# A minibinder against ribose-5-phosphate isomerase

Our target was ribose-5-phosphate isomerase: MNKVNKIFLGSDHNGFELKEKIKTWLTDWECEFEDMGAYKLNPQDDYPDFIKPVAQAVSENPKESRGIVLGFSGQGEAVVANRYRGVRAAVFYGEPQGVSEVGQKRTDKPKNMIVLSREDDDANVLAIAAGFISDNQAKEALKLWLEAPFRGEERHERRIKKIDL

We began with this minibinder: NDEERARLQRRLARLKKEMASLQERYKALAAAGDDEDTEGEKEQVELLMEITAREMAEVEAELQ

Here is the predicted structure of the unmutated complex.
Amino acid sequence: MNKVNKIFLGSDHNGFELKEKIKTWLTDWECEFEDMGAYKLNPQDDYPDFIKPVAQAVSENPKESRGIVLGFSGQGEAVVANRYRGVRAAVFYGEPQGVSEVGQKRTDKPKNMIVLSREDDDANVLAIAAGFISDNQAKEALKLWLEAPFRGEERHERRIKKIDL
Amino acid sequence: NDEERARLQRRLARLKKEMASLQERYKALAAAGDDEDTEGEKEQVELLMEITAREMAEVEAELQ
């Protein structure tokens, strides 16, 4: 069974169809969720209208709430979400290919970026680039992200605390 | 009860199907070699297999 958190969903028209699929996956995984819109496909809608309610809900309970927001690139969605106190939004547009020279010195194998967003940064909102990834990539990323714990190391807690000072 | 047992059995069947798909994918990735592009995908599949195995064990325990 996946870890149970309250999950809030939001998307503009670019992520609408993927959001509807995500609801079926969350149901199959027996996760509790609330869809905060868009509730219909409207090519003229504006992403902040649907991301703000999600970010507000997560901001009210950042440790036990999660947000999943979707748009074309996910970047604007993360910008909106990160304006809310206690929200830590990470963008997913695919796992990176290759490793820099710095990364090669730190590890024999690449780290999974979705897992790192949880383990190191206690990310509580995931912004998904619906225009750039497949359904399977999104499904796998969400499964990993919802399962990965925050590690709770002192240095990470200290740094996270400074975000909202 | 019979309804809860049926729900758990359906969930286990779905998990078994997913595990088989992940195992096939892992075999294909292992056969393709160990470059940087393949290593990240192999790691992701390994993590998904670990999660799926844990979920299967939980359901199996509830069915006993």

Every structure and verdict here came from computed predictions, and no affinity was measured.

## Q44E and L47Y

Against the target, the Q44E/L47Y form was predicted to perform far worse than our baseline, the starting design. On the binder's second helix, Q44 had hydrogen-bonded to the target's N112 and E140, and both Q44 and L47 had rested against its L144. The variant could not be placed reliably, so we can only infer that glutamate repelled E140 or that tyrosine crowded the site.

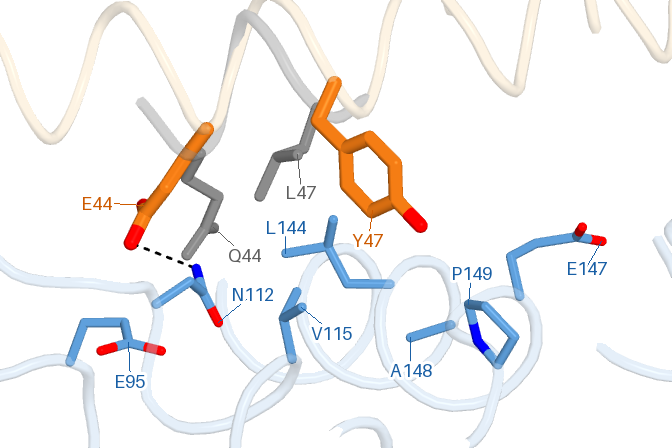
Q44E and L47Y near the target's N112 and L144, with old side chains in gray, new ones in orange and target residues in blue. Each close-up shows one of several predicted models, with close polar atoms joined by dashes; the description keeps to bonds found in a majority of the models.

## D37Q and L48D

In the D37Q/L48D variant, the predicted interaction was greatly weakened. Both swaps lay on the second helix. D37 had only grazed the target's Q97 and G98, whereas L48 had nestled against its E140, K143 and L144. No dependable pose emerged, but burying a charge where a leucine fitted would plausibly be costly.

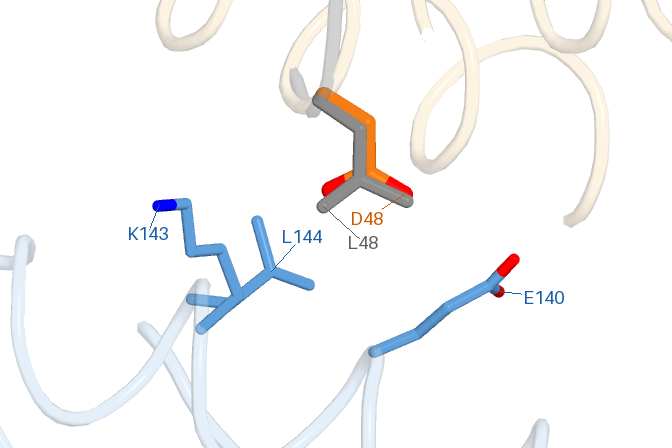
L48D beside the target's E140, K143 and L144, with the variant laid onto the earlier design's pose.

## E43D and L47A

Carrying E43D and L47A, the binder was expected to bind worse than the baseline. E43, on the second helix, had just brushed the target's P110, while L47 had covered its L144. The variant's placement was uncertain, though alanine was probably too short to supply that nonpolar cover.

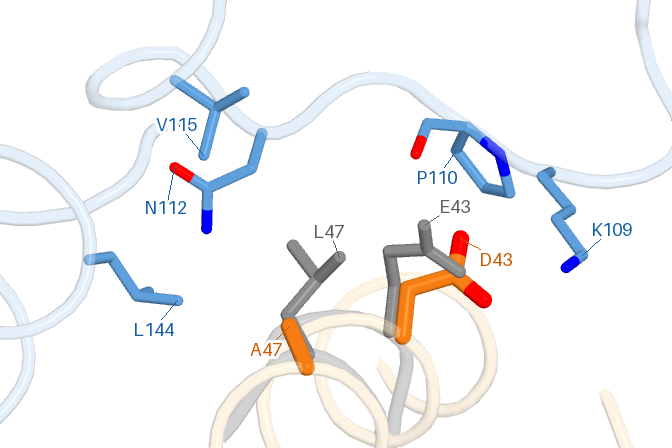
E43D and L47A near the target's P110, N112 and L144.

## D35G and Q44Y

The D35G/Q44Y variant was a weaker predicted binder than the baseline. D35, in the binder's loop, had no lasting contact to lose. That turns our suspicion to Q44, whose hydrogen bonds to the target's N112 and E140 a bulky ring might not reproduce. Without a trustworthy pose, this remained a guess.

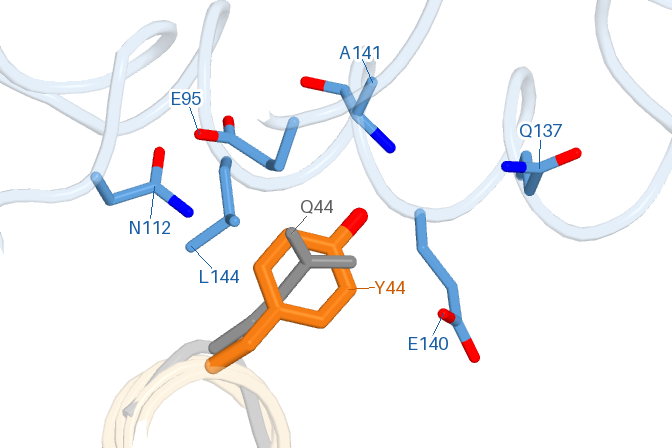
Q44Y among the target's N112, E140 and L144.

## E36R and E43N

As for E36R and E43N, the binder ended up binding better in the prediction, and this became our baseline. Early in the second helix, E36 had hydrogen-bonded to the target's Q104, which R36 merely skimmed. N43 kept a faint touch on the target's P110 and added one on N112. Those contacts hardly explain a gain. Perhaps shedding negative charge helped against a target rich in acidic residues.

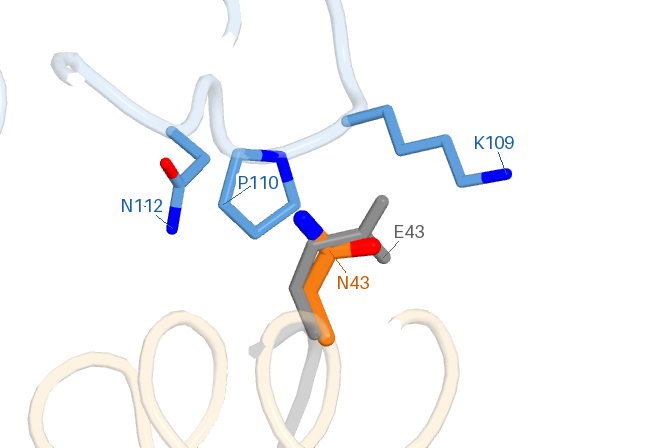
E43N beside the target's K109, P110 and N112.

## L22Y and T52D

With L22Y and T52D made, predicted recognition of the target improved, and we carried both forward. Neither L22, on the first helix, nor T52, on the second, had steadily touched the target. Now both reached its K143, the tyrosine through a hydrogen bond and the aspartate through a salt bridge, while the binder's E55 gave up its own bridge to that lysine. A hydroxyl and a carboxylate are natural partners for a lysine's charged tip. Meanwhile, the binder's R36 settled against the target's V99 and P110 and hydrogen-bonded to the backbone of D108, so the gain may have had several sources.

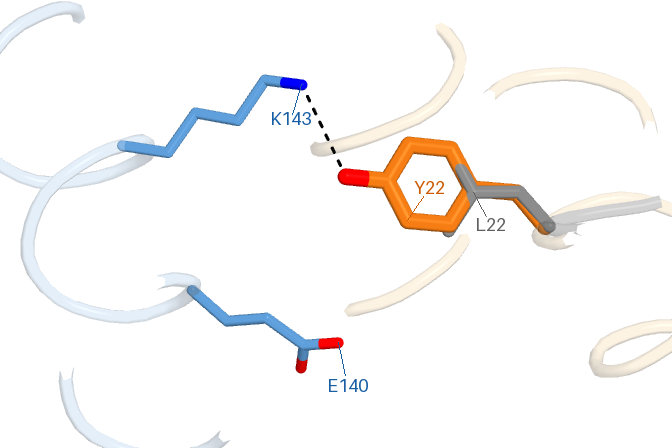
L22Y near the target's E140 and K143.

## E18D and E39D

Against the target, the E18D/E39D form performed far worse than the baseline in the model. E18, on the first helix, had formed a salt bridge with the target's K143, and D18 made no steady contact. Notice that the charge was unchanged, so the shorter side chain presumably lacked the reach. On the second helix, position 39 traded a glancing contact with the target's P110 for one with Q97. The binder's R11 also lost its bridge to the target's E30.

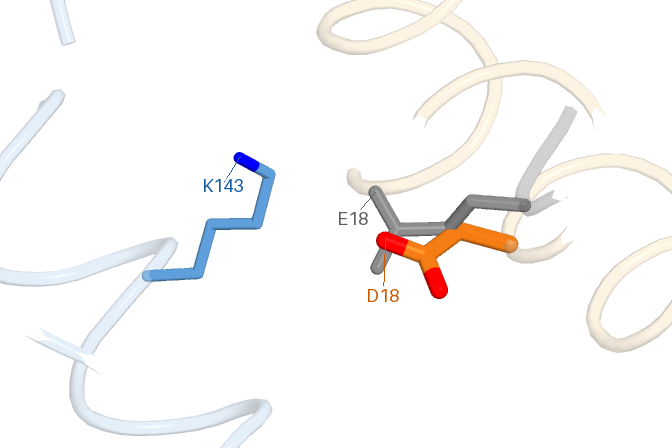
E18D shown with the target's K143.

## E39L and G40T

In the E39L/G40T variant, the computed interaction was strengthened, giving us a new baseline. Both second-helix positions had only brushed the target's P110. Now L39 lay against that proline, a sensible pairing of nonpolar surfaces, and T40 made a backbone hydrogen bond with the target's N112. The binder's N43 gained a hydrogen bond to N112 too. Together, the swaps seem to have seated the helix more closely on this target loop.

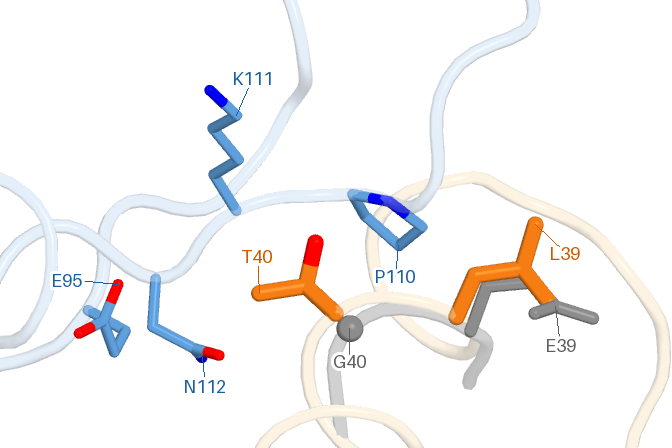
G40T and E39L near the target's P110, K111 and N112.

## D35S and Q44S

Carrying D35S and Q44S, the binder was predicted to bind worse than the baseline. Loop position 35 stayed clear of the target. Q44 had been hydrogen-bonding to the target's E140 and leaning on L144, but serine reached only its N112, and the binder's T40 lost its bond there. Glutamine apparently offered a useful combination of length and a neutral polar tip.

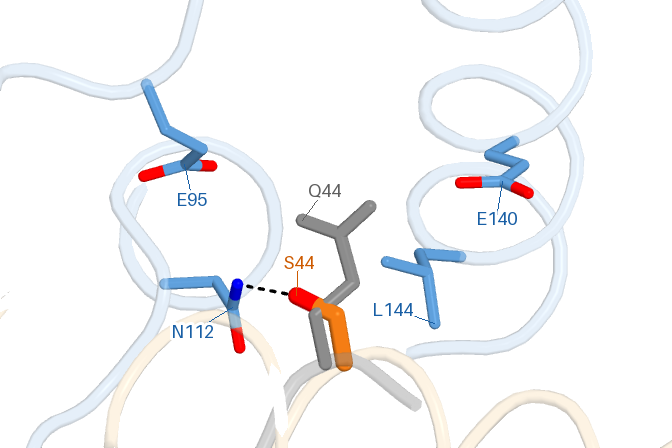
Q44S among the target's N112, E140 and L144.

## R7I and E18K

The R7I/E18K variant was a much weaker predicted binder than the baseline. On the first helix, R7 had formed a salt bridge with the target's E30, and E18 with its K143. We had no reliable pose to inspect. Still, isoleucine cannot pair with a charge, and a lysine would be expected to repel K143.

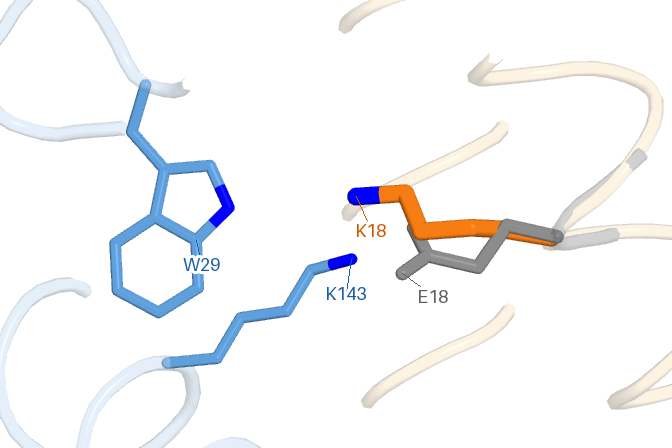
E18K near the target's W29 and K143, with the variant laid onto the earlier design's pose.

## E46K and I51M

As for E46K and I51M, both on the second helix, the binder ended up with far worse modelled binding. Position 46 had no steady contact before or after, and methionine touched the same target residues as isoleucine: K143, L144 and E147. The local contacts therefore don't explain the drop. Farther away, the binder's D37, L39 and T40 lost their holds on the target's G98, P110 and N112, respectively. Other contacts appeared, suggesting that the helix had shifted.

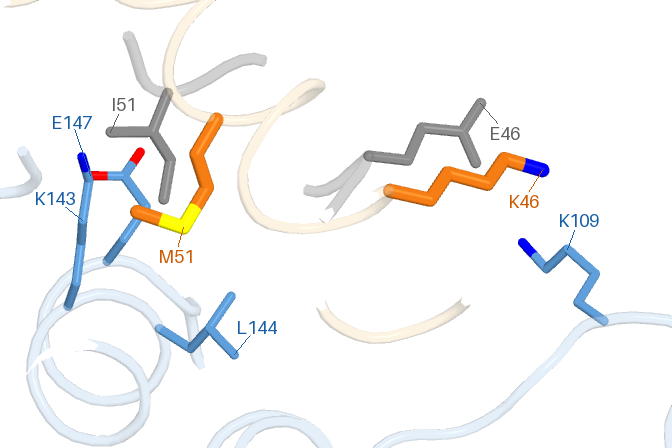
I51M and E46K near the target's K109, K143, L144 and E147.

## R11E and R36E

With R11E and R36E made, predicted recognition deteriorated sharply. R11, on the first helix, had bridged to the target's E30, despite sitting near the like charge of its K3. E11 only grazed the target's D28. At position 36, glutamate lay against the target's G98, giving up arginine's contacts with V99, P110 and the D108 backbone. Both swaps put negative charge near acidic parts of the target, and either could have hurt.

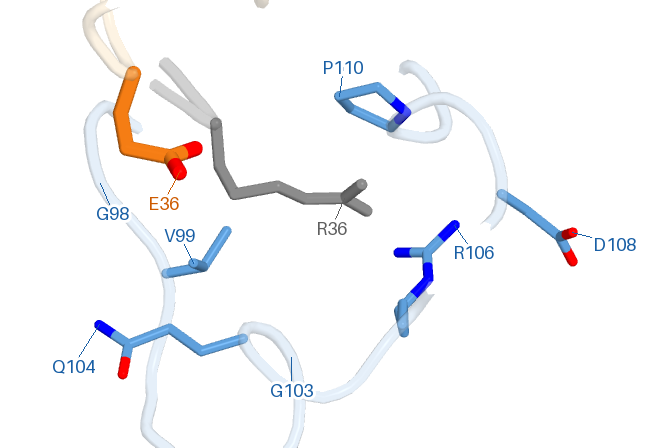
R36E near the target's G98, V99, D108 and P110.

## R14L and E46M

Against the target, the R14L/E46M form was computed to perform worse than the baseline. R14, on the first helix, had faint contact with the target's D28, which leucine lost, and position 46 again stayed out of contact. The binder's T40 also lost its bond to the target's N112. These modest changes offered no clear explanation.

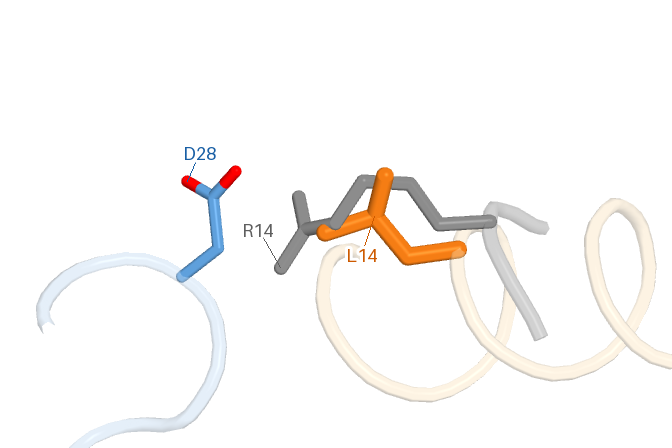
R14L shown with the target's D28.

## R7Y and Y22Q

In the R7Y/Y22Q variant, the predicted interaction was severely weakened. Both first-helix positions still made hydrogen bonds, but look at what they traded. Y7 bonded to the target's E30 without arginine's charge pairing, and Q22 bonded to the target's E140 instead of K143. The bond between the binder's T40 and the target's N112 disappeared as well. It seems the kind of bond and its partner mattered.

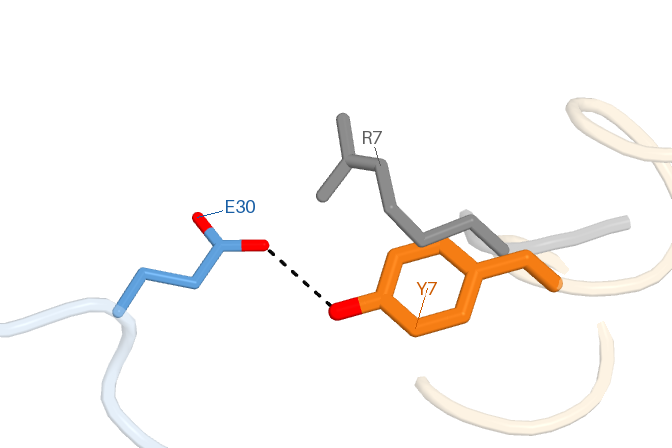
R7Y beside the target's E30.

## R25M and E55V

Carrying R25M and E55V, the binder was expected to bind less well than the baseline. R25, on the first helix, had a salt bridge with the target's E140, which methionine barely reached. E55, on the second, had rested on the target's M1 and hydrogen-bonded to its backbone, while valine made no steady contact. Removing E55's like charge near the target's E147 apparently did not make up for these losses.

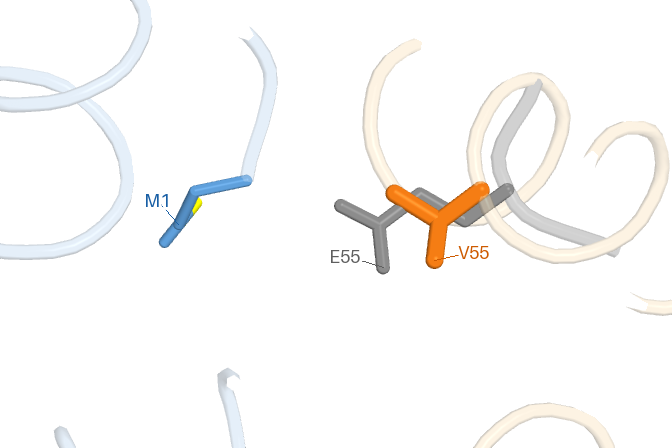
E55V shown with the target's M1.

## R36E and I51V

The R36E/I51V variant was, by prediction, a far weaker binder than the baseline. E36 merely skimmed the target's Q97, G98 and V99, and unlike arginine it could not donate a side-chain hydrogen bond to the D108 backbone. The smaller V51 kept contact with the target's E147 but lost K143 and L144. Both sites loosened, so we could not assign the drop to either alone.

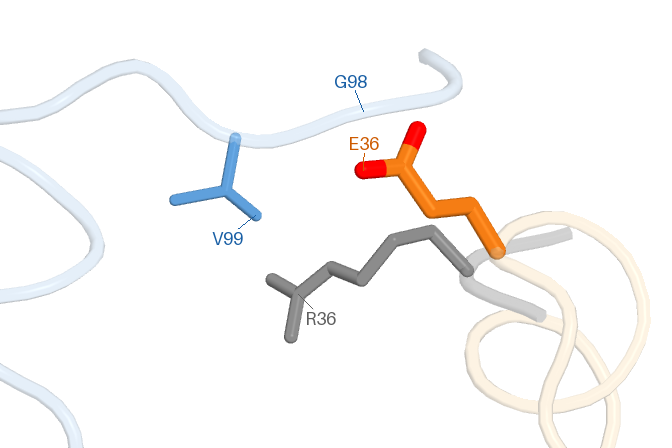
R36E near the target's G98 and V99, with the old binder laid onto the new pose.

## R36P and N43E

As for R36P and N43E, the binder ended up with worse predicted binding than the baseline. Proline only brushed the target's V99, abandoning arginine's longer reach. N43 had hydrogen-bonded to the target's N112 and the backbone of P110, whereas E43 only grazed its K109 and P110. Both swaps removed hydrogen-bond donors, which probably loosened the hold on this loop.

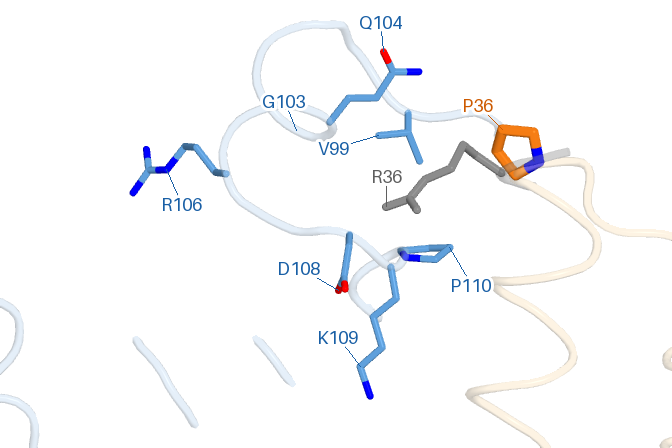
R36P near the target's V99, D108 and P110.

## The final design

The best design overall carried L22Y, E36R, E39L, G40T, E43N and T52D. It was predicted to bind far better than the start, with a confidently modelled interface.

Its sequence was: NDEERARLQRRLARLKKEMASYQERYKALAAAGDDRDTLTEKNQVELLMEIDAREMAEVEAELQ

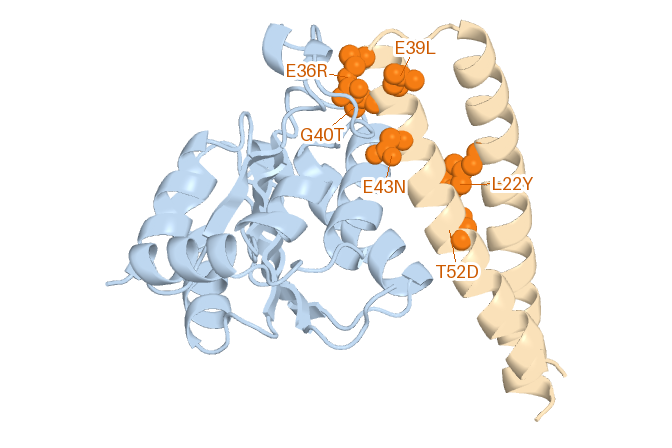
The whole final complex, with the target in pale blue, the binder in pale orange and side chains that differ from the start as orange spheres.

## What this target wants

Because the swaps came in pairs, our lessons about single positions are inferences. At the center, the predictions favor nonpolar side chains on the target's L144 and its neighbors: leucines at binder positions 47 and 48, and isoleucine at 51. Beside them they favor Q44, long enough to touch L144 while hydrogen-bonding to the target's E140.

Around that core, they favor matched polar partners. The target's K143 took the binder's E18, Y22 and D52. Its E30 paired with the binder's R7 and R11, its E140 with R25, and its E147 with R54, while its M1 met E55.

Along the target's loop from V99 to N112, they favor a long, positive donor at binder position 36, nonpolar L39 against the target's P110, and neutral, polar T40 and N43 near its N112.

They argue against acids at binder positions 36, 43, 44 and 48, against resizing the core side chains, and against shortening, neutralizing or reversing the residues that form salt bridges.